Biochemist: The target is a bacteriophage protein from Burkholderiaceae, possibly just one domain of it: MPRRPEVIIKQARERIERIRETLNAIDYLCSGTLLERMKVCGKPGCRCAQDPDARHGPYYEWGHMKGGKLVHRTVSPKQAAVLRHAIANYRKAKKLMQEWEDETERLIDAEAPRKP

The starting design is a 63-residue minibinder: GEEQIRSDTSFARGKSEEMPDIISRLIYEAGSMSDEEVEELLDDLSDKAYYFKPVLKQLAAAQ

Structure prediction before any mutation:
């Protein structure tokens, strides 16, 4: 049986409230991407250029958009751990905003278009 | 300068190297994954590509 518009509206509002509560619980938020890799140093005589297993690292690099441009820099292992968490939260927030849009559309559709 | 170009090239190479394993899993293992797992891998791949594109544009503009 099709749901009544008032039930659809009520349920969409309840889902939106849960989405808002989840977003409010997010602690750290950073956009960007984290890269972990081993590098060669370029020093004369160092084995790192000749033997992949002698490469230095790991090094962590954080890239993010700033003024329309990708900027990137090396970060410490402790900073990388925080960034990994904050970036995961950013992905979650984007997904929650998409779900919020979907629920808003349910509200719009359930109020039914009235065309003169 | 040259140092920024070299730095951006290194970052772009590193970022590009993260994608082949994800692509391989999607191609060869999707049949054994849930729809949610597939979508998570697609989202991860999209996110990596999102940050790969601007560094390539910066390198192209630096000529």
């Amino acid at each position: 049986m099709p749901r009544r518009p008032e039930v659809i509206i009520k349920q969409a509002r309840e889902r939106i409230e849960r989405i808002r509560e989840t977003l409010n619980a997010i602690d750290y938020l950073c956009s960007g991407t984290l890269l972990e890799r081993m590098k060669v140093c370029g020093k004369p005589g160092c084995r790192c250029a000749q033997d992949p297993d002698a490469r230095h690292g790991p090094y962590y690099e954080w890239g993010h958009m700033k003024g329309g441009k990708l900027v990137h820099r090396t970060v410490s292992p402790k900073q990388a751990a925080v960034l990994r968490h904050a970036i995961a939260n950013y992905r979650k927030a984007k997904k929650l905003m998409q779900e919020w849009e979907d629920e808003t559309e349910r509200l719009i559709d359930a109020e039914a278009p009235r065309k003169p | 300068g040259e140092e920024q170009i070299r730095s951006d090239t290194s970052f772009a190479r590193g970022k590009s190297e993260e994608m082949p394993d994800i692509i391989s899993r999607l191609i060869y293992e999707a049949g054994s994954m849930s729809d949610e797992e597939v979508e998570e891998l697609l989202d991860d791949l999209s996110d990596k590509a999102y940050y790969f594109k601007p560094v390539l544009k910066q390198l192209a503009a630096a000529q």

How does it sit?

Structural biologist: All the structures and outcomes here come from computation, so they are plausible but untested predictions. Two binder helices meet the target. On the first, Phe11 lies against the target's strands, while Asp8, Ser10 and Lys15 hydrogen-bond to target His72, Arg37 and Thr33. On the second, Tyr51, Pro54, Val55 and Gln58 cover the surface around target Gly32, Met65 and Leu70, and Asp44 and Asp47 pair with Arg91 on a target helix.

Biochemist: With that as the baseline, what about swapping phenylalanine 11 to asparagine? Its ring rests on target Leu35, Glu61, Gly63, Leu70 and His72.

Structural biologist: Predicted binding is greatly reduced, with no reliable placement of the binder. A small polar amide probably cannot cover the leucines or fill the space over Gly63, which has no side chain.

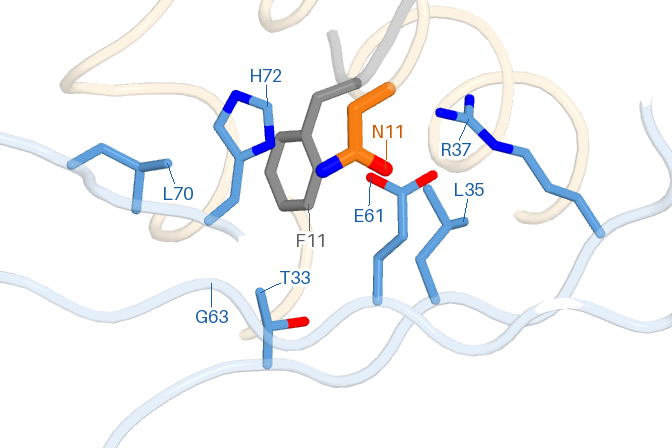
Phenylalanine 11 to asparagine, overlaid on the baseline pose near target Leu35 and Leu70, with the old side chain gray, the new orange and target residues blue. The close-ups each come from a single predicted structure, whose polar contacts are dashed; only those that persist from model to model count as bonds in the text.

Biochemist: Suppose we take phenylalanine 11 to serine, glutamate 18 to isoleucine and proline 54 to valine. Glu18 touches target Leu35, and Pro54 touches Met65 and Leu70.

Structural biologist: The mutant badly underperforms in silico, and its position is uncertain. Losing the ring could be enough, but the swaps cannot be separated.

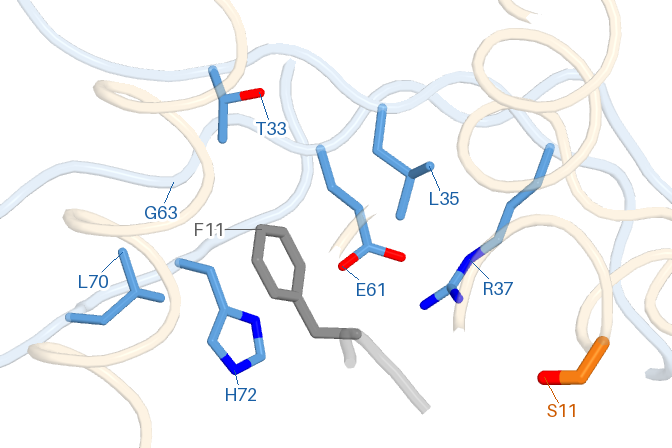
Phenylalanine 11 to serine, overlaid on the baseline pose near target Leu35, Gly63 and Leu70.

Biochemist: And glutamate 18 to glycine, aspartate 47 to glutamate and tyrosine 51 to tryptophan? Besides the Leu35 and Arg91 contacts, this involves Tyr51, which lies on target Gly32 and Thr33 and hydrogen-bonds to the Gly32 backbone.

Structural biologist: The predicted effect is strongly negative, leaving no trustworthy pose. Glycine may loosen the helix, glutamate may misplace the charge, or tryptophan may fit poorly without the hydroxyl.

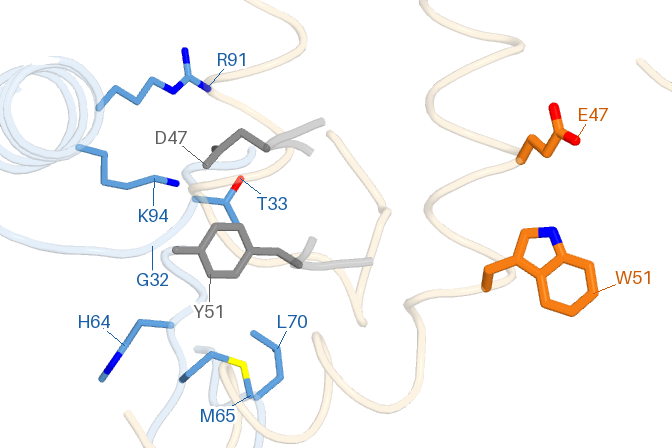
Tyrosine 51 to tryptophan and aspartate 47 to glutamate, overlaid on the baseline pose near target Gly32, Thr33 and Arg91.

Biochemist: What about phenylalanine 11 to glycine, glycine 14 to valine and glutamate 18 to histidine? Gly14 only grazes target Leu35 and Arg37.

Structural biologist: That is predicted to be very harmful, and the binder finds no definite position. Any bulk added at 14 apparently fails to replace the ring, though no single swap can be blamed.

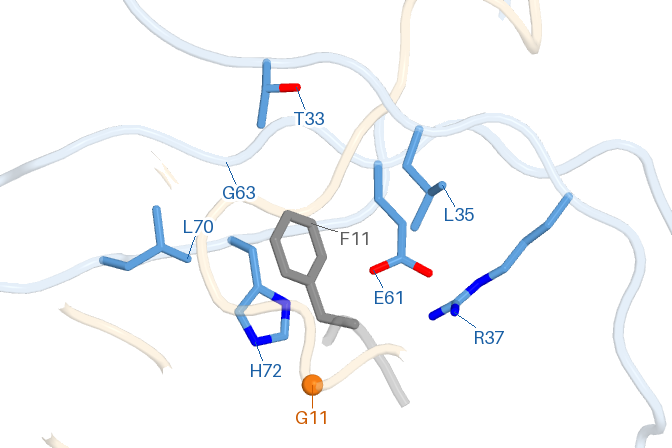
Phenylalanine 11 to glycine, overlaid on the baseline pose near target Leu35, Leu70 and His72.

Biochemist: Take serine 10 to tyrosine, phenylalanine 11 to leucine and glutamate 18 to threonine. Ser10 hydrogen-bonds to target Arg37 through both backbone and side chain.

Structural biologist: Predicted binding falls sharply, without a dependable complex. Leucine is hydrophobic but lacks a broad, flat face. The other swaps could also be responsible.

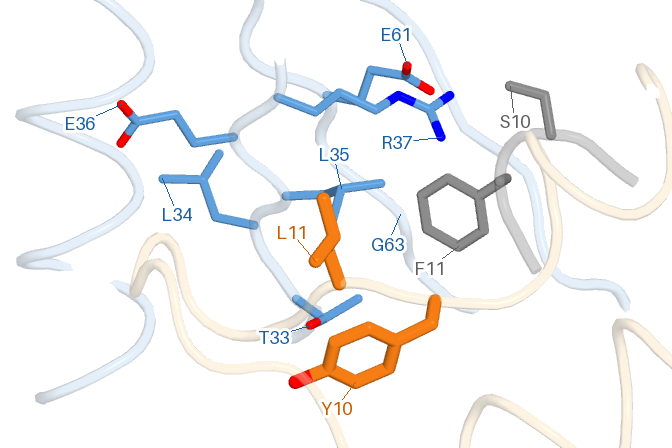
Phenylalanine 11 to leucine and serine 10 to tyrosine, overlaid on the baseline pose near target Leu35 and Arg37.

Biochemist: On the second helix, Asp44 forms a salt bridge with target Arg91. How does aspartate 44 to glutamine fare?

Structural biologist: It underperforms in silico, and the arrangement becomes uncertain. Glutamine can hydrogen-bond, but lacks the negative charge that probably suits this arginine.

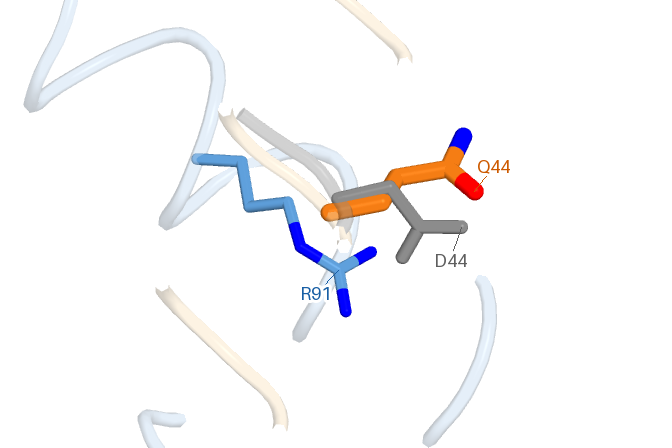
Aspartate 44 to glutamine, with target Arg91.

Biochemist: What of serine 7 to leucine, phenylalanine 11 to threonine and valine 55 to methionine? Ser7 brushes target His72, and Val55 rests on Leu70.

Structural biologist: The combination is predicted to be severely harmful, with no convincing pose. It fits the other losses of Phe11, so it says little about positions 7 or 55.

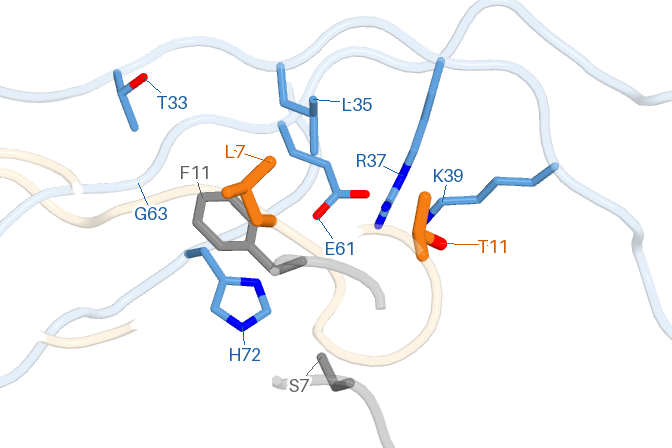
Phenylalanine 11 to threonine and serine 7 to leucine, overlaid on the baseline pose near target Leu35 and His72.

Biochemist: And valine 55 to tyrosine alone, at that Leu70 contact?

Structural biologist: Predicted binding is reduced, and the placement is doubtful. A compact side chain may fit better against the leucine than a long one.

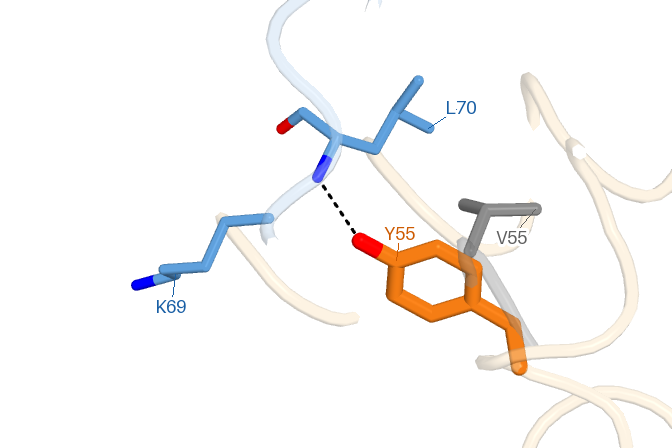
Valine 55 to tyrosine, with target Lys69 and Leu70.

Biochemist: Gln4, on the first helix, only skims target His72. What does glutamine 4 to glutamate do?

Structural biologist: The predicted effect is negative, with no settled pose. Such a faint contact does not explain the loss.

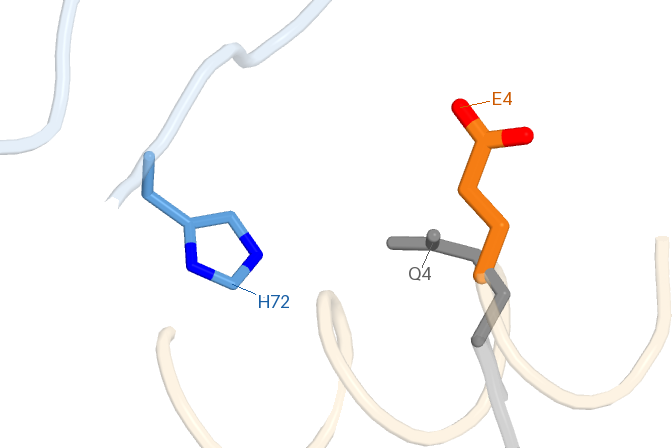
Glutamine 4 to glutamate, with target His72.

Biochemist: How about proline 54 to leucine, where the proline meets target Met65 and Leu70?

Structural biologist: Predicted binding is improved, and this becomes the baseline. Leu54 rests on Met65 and no longer meets Leu70. It probably suits the nonpolar methionine, and may steady the helix by supplying the backbone NH that proline lacks.

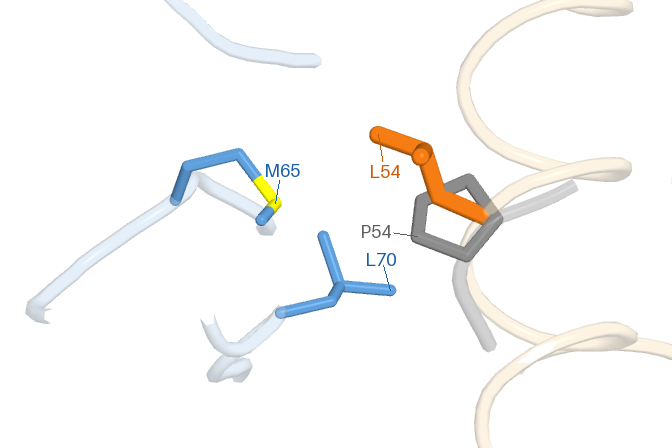
Proline 54 to leucine, with target Met65 and Leu70.

Biochemist: From there, consider aspartate 47 to tyrosine, leucine 54 to threonine and glutamine 58 to phenylalanine. They contact target Arg91, Met65 and the Leu70 backbone, respectively.

Structural biologist: This underperforms by a wide margin in silico and cannot be placed reliably. A charge, a hydrophobic side chain and a hydrogen-bond donor go together, and any of them could matter.

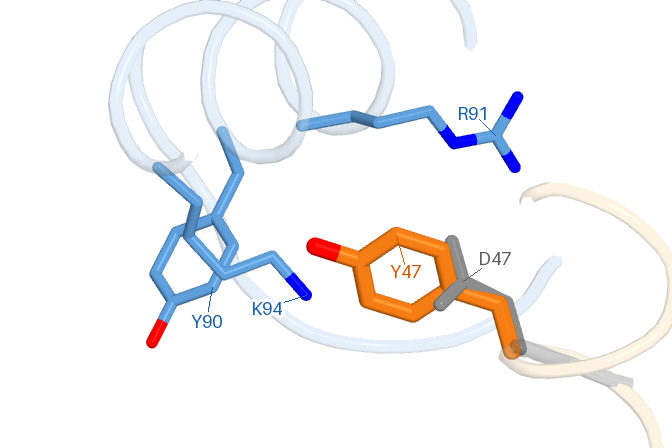
Aspartate 47 to tyrosine, overlaid on the baseline pose near target Tyr90, Arg91 and Lys94.

Biochemist: What about aspartate 44 to tyrosine, again at the Arg91 salt bridge?

Structural biologist: The predicted effect is heavily negative, and the pose is unresolved. As with glutamine, the charge is gone, and the ring may add crowding.

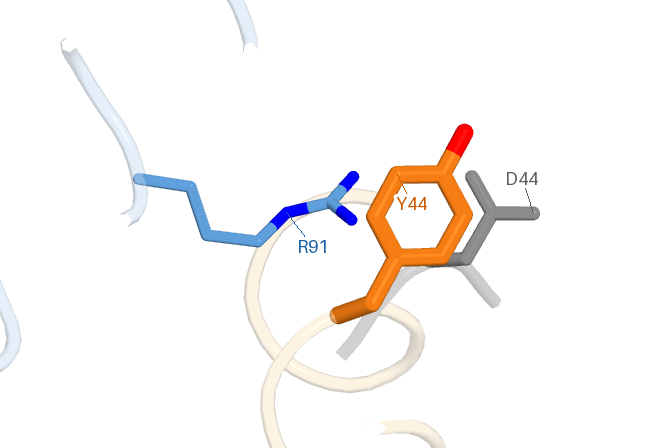
Aspartate 44 to tyrosine, overlaid on the baseline pose beside target Arg91.

Biochemist: Lys15 lies against target Thr33 and hydrogen-bonds to it. What happens with lysine 15 to leucine?

Structural biologist: It is predicted to be helpful and joins Leu54 in the baseline. Leu15 sits on target Leu35, while binder Lys48 now hydrogen-bonds to Thr33. Binder Glu18 also gains a hydrogen bond to the target's Glu36 backbone, and binder Glu39 a salt bridge with Lys95. Pairing the leucines, and removing a positive charge facing a basic target, may let both helices settle better.

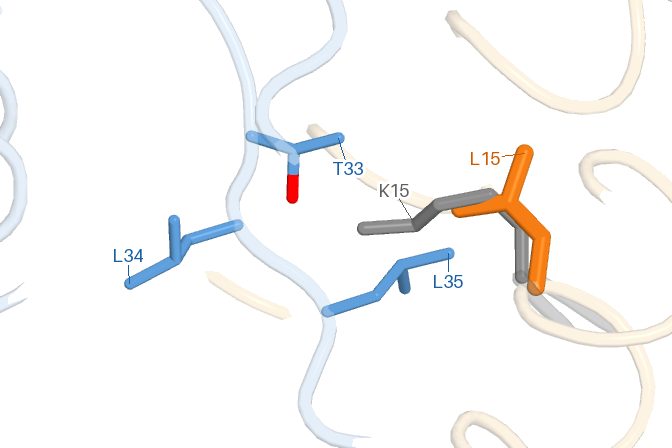
Lysine 15 to leucine, with target Thr33, Leu34 and Leu35.

Biochemist: And arginine 13 to glutamate, leucine 42 to lysine and glutamine 58 to arginine? Arg13 and Leu42 have no lasting target contact. In this baseline, Gln58 touches target Lys69 and hydrogen-bonds to the Leu70 backbone.

Structural biologist: The mutant outperforms the baseline in silico, so all three carry forward. Arg58 keeps the backbone bond and lies along Leu70, Glu13 just reaches target Arg37, and Lys42 stays clear. Binder Tyr51 gains contact with Met65 but loses its Gly32 hydrogen bond, and Phe11 leaves Glu61. Arginine's long stem and the charge reversal near Arg37 might each help, but neither is isolated.

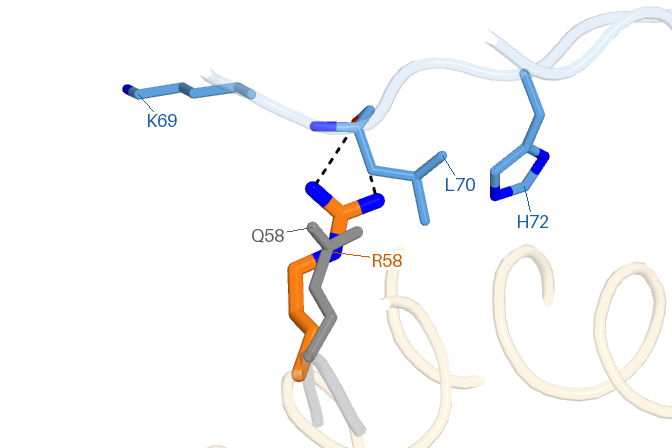
Glutamine 58 to arginine, with target Lys69, Leu70 and His72.

Biochemist: Lys53, on the second helix, makes no persistent target contact. What about lysine 53 to valine?

Structural biologist: Predicted binding is drastically reduced. Val53 stays off the target too. Binder Lys48 gains contact with Leu35, but Glu18 loses its bond to the Glu36 backbone, and binder Asp43 loses its contacts with Arg91 and Lys95. The cause is probably indirect: valine favors helices less than lysine does and may shift this one.

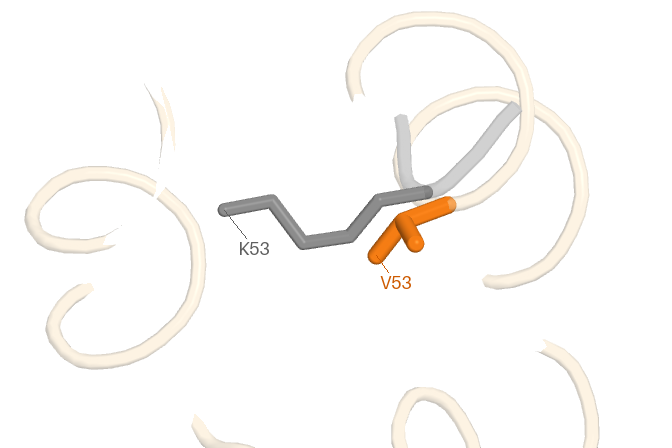
Lysine 53 to valine, with no target residue near enough to be drawn.

Biochemist: And aspartate 44 to proline, opposite target Arg91?

Structural biologist: It is predicted to be highly harmful, with no credible pose. Like glutamine and tyrosine, proline cannot form the salt bridge, and it may also distort the helix.

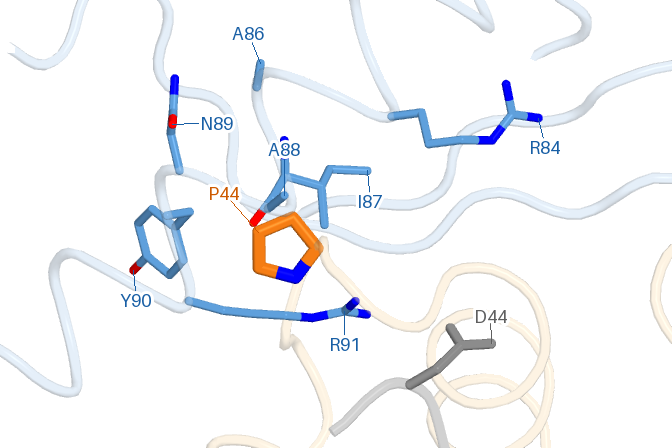
Aspartate 44 to proline, overlaid on the baseline pose near target Ile87, Tyr90 and Arg91.

Biochemist: Which design comes out best overall?

Structural biologist: The one carrying Glu13, Leu15, Lys42, Leu54 and Arg58, which far outperforms the start in silico and has a confidently modelled interface: GEEQIRSDTSFAEGLSEEMPDIISRLIYEAGSMSDEEVEELKDDLSDKAYYFKLVLKRLAAAQ

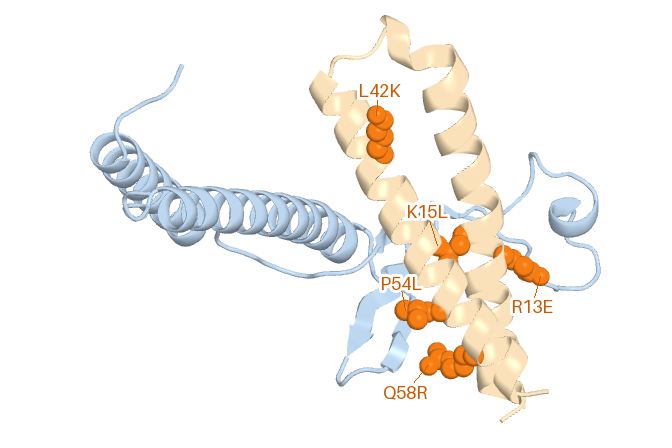
The whole final complex, with the target pale blue, the binder pale orange and side chains that differ from the start as orange spheres.

Biochemist: So what does this target want from a binder?

Structural biologist: The predictions favor a nonpolar center: phenylalanine at 11 over target Leu35, Gly63, Leu70 and His72, leucine at 15 against Leu35, leucine at 54 against Met65, and compact valine at 55 against Leu70. Tyr51 lies across Thr33 and Met65, though it is never changed alone.

Around that, they favor acids facing the target's basic residues. The evidence is clearest for Asp44 at Arg91, while the final model also pairs binder Asp47 with Arg91, Glu39 and Asp43 with Lys95, and Glu17 with Arg37. Hydrogen bonds from binder Asp8, Ser10, Glu18, Lys48 and Arg58 complete the interface.

They disfavor small or polar residues at 11, neutral replacements at 44 and tyrosine at 55. They also warn against glutamate at 4 and valine at 53, even though those positions have little or no contact with the target.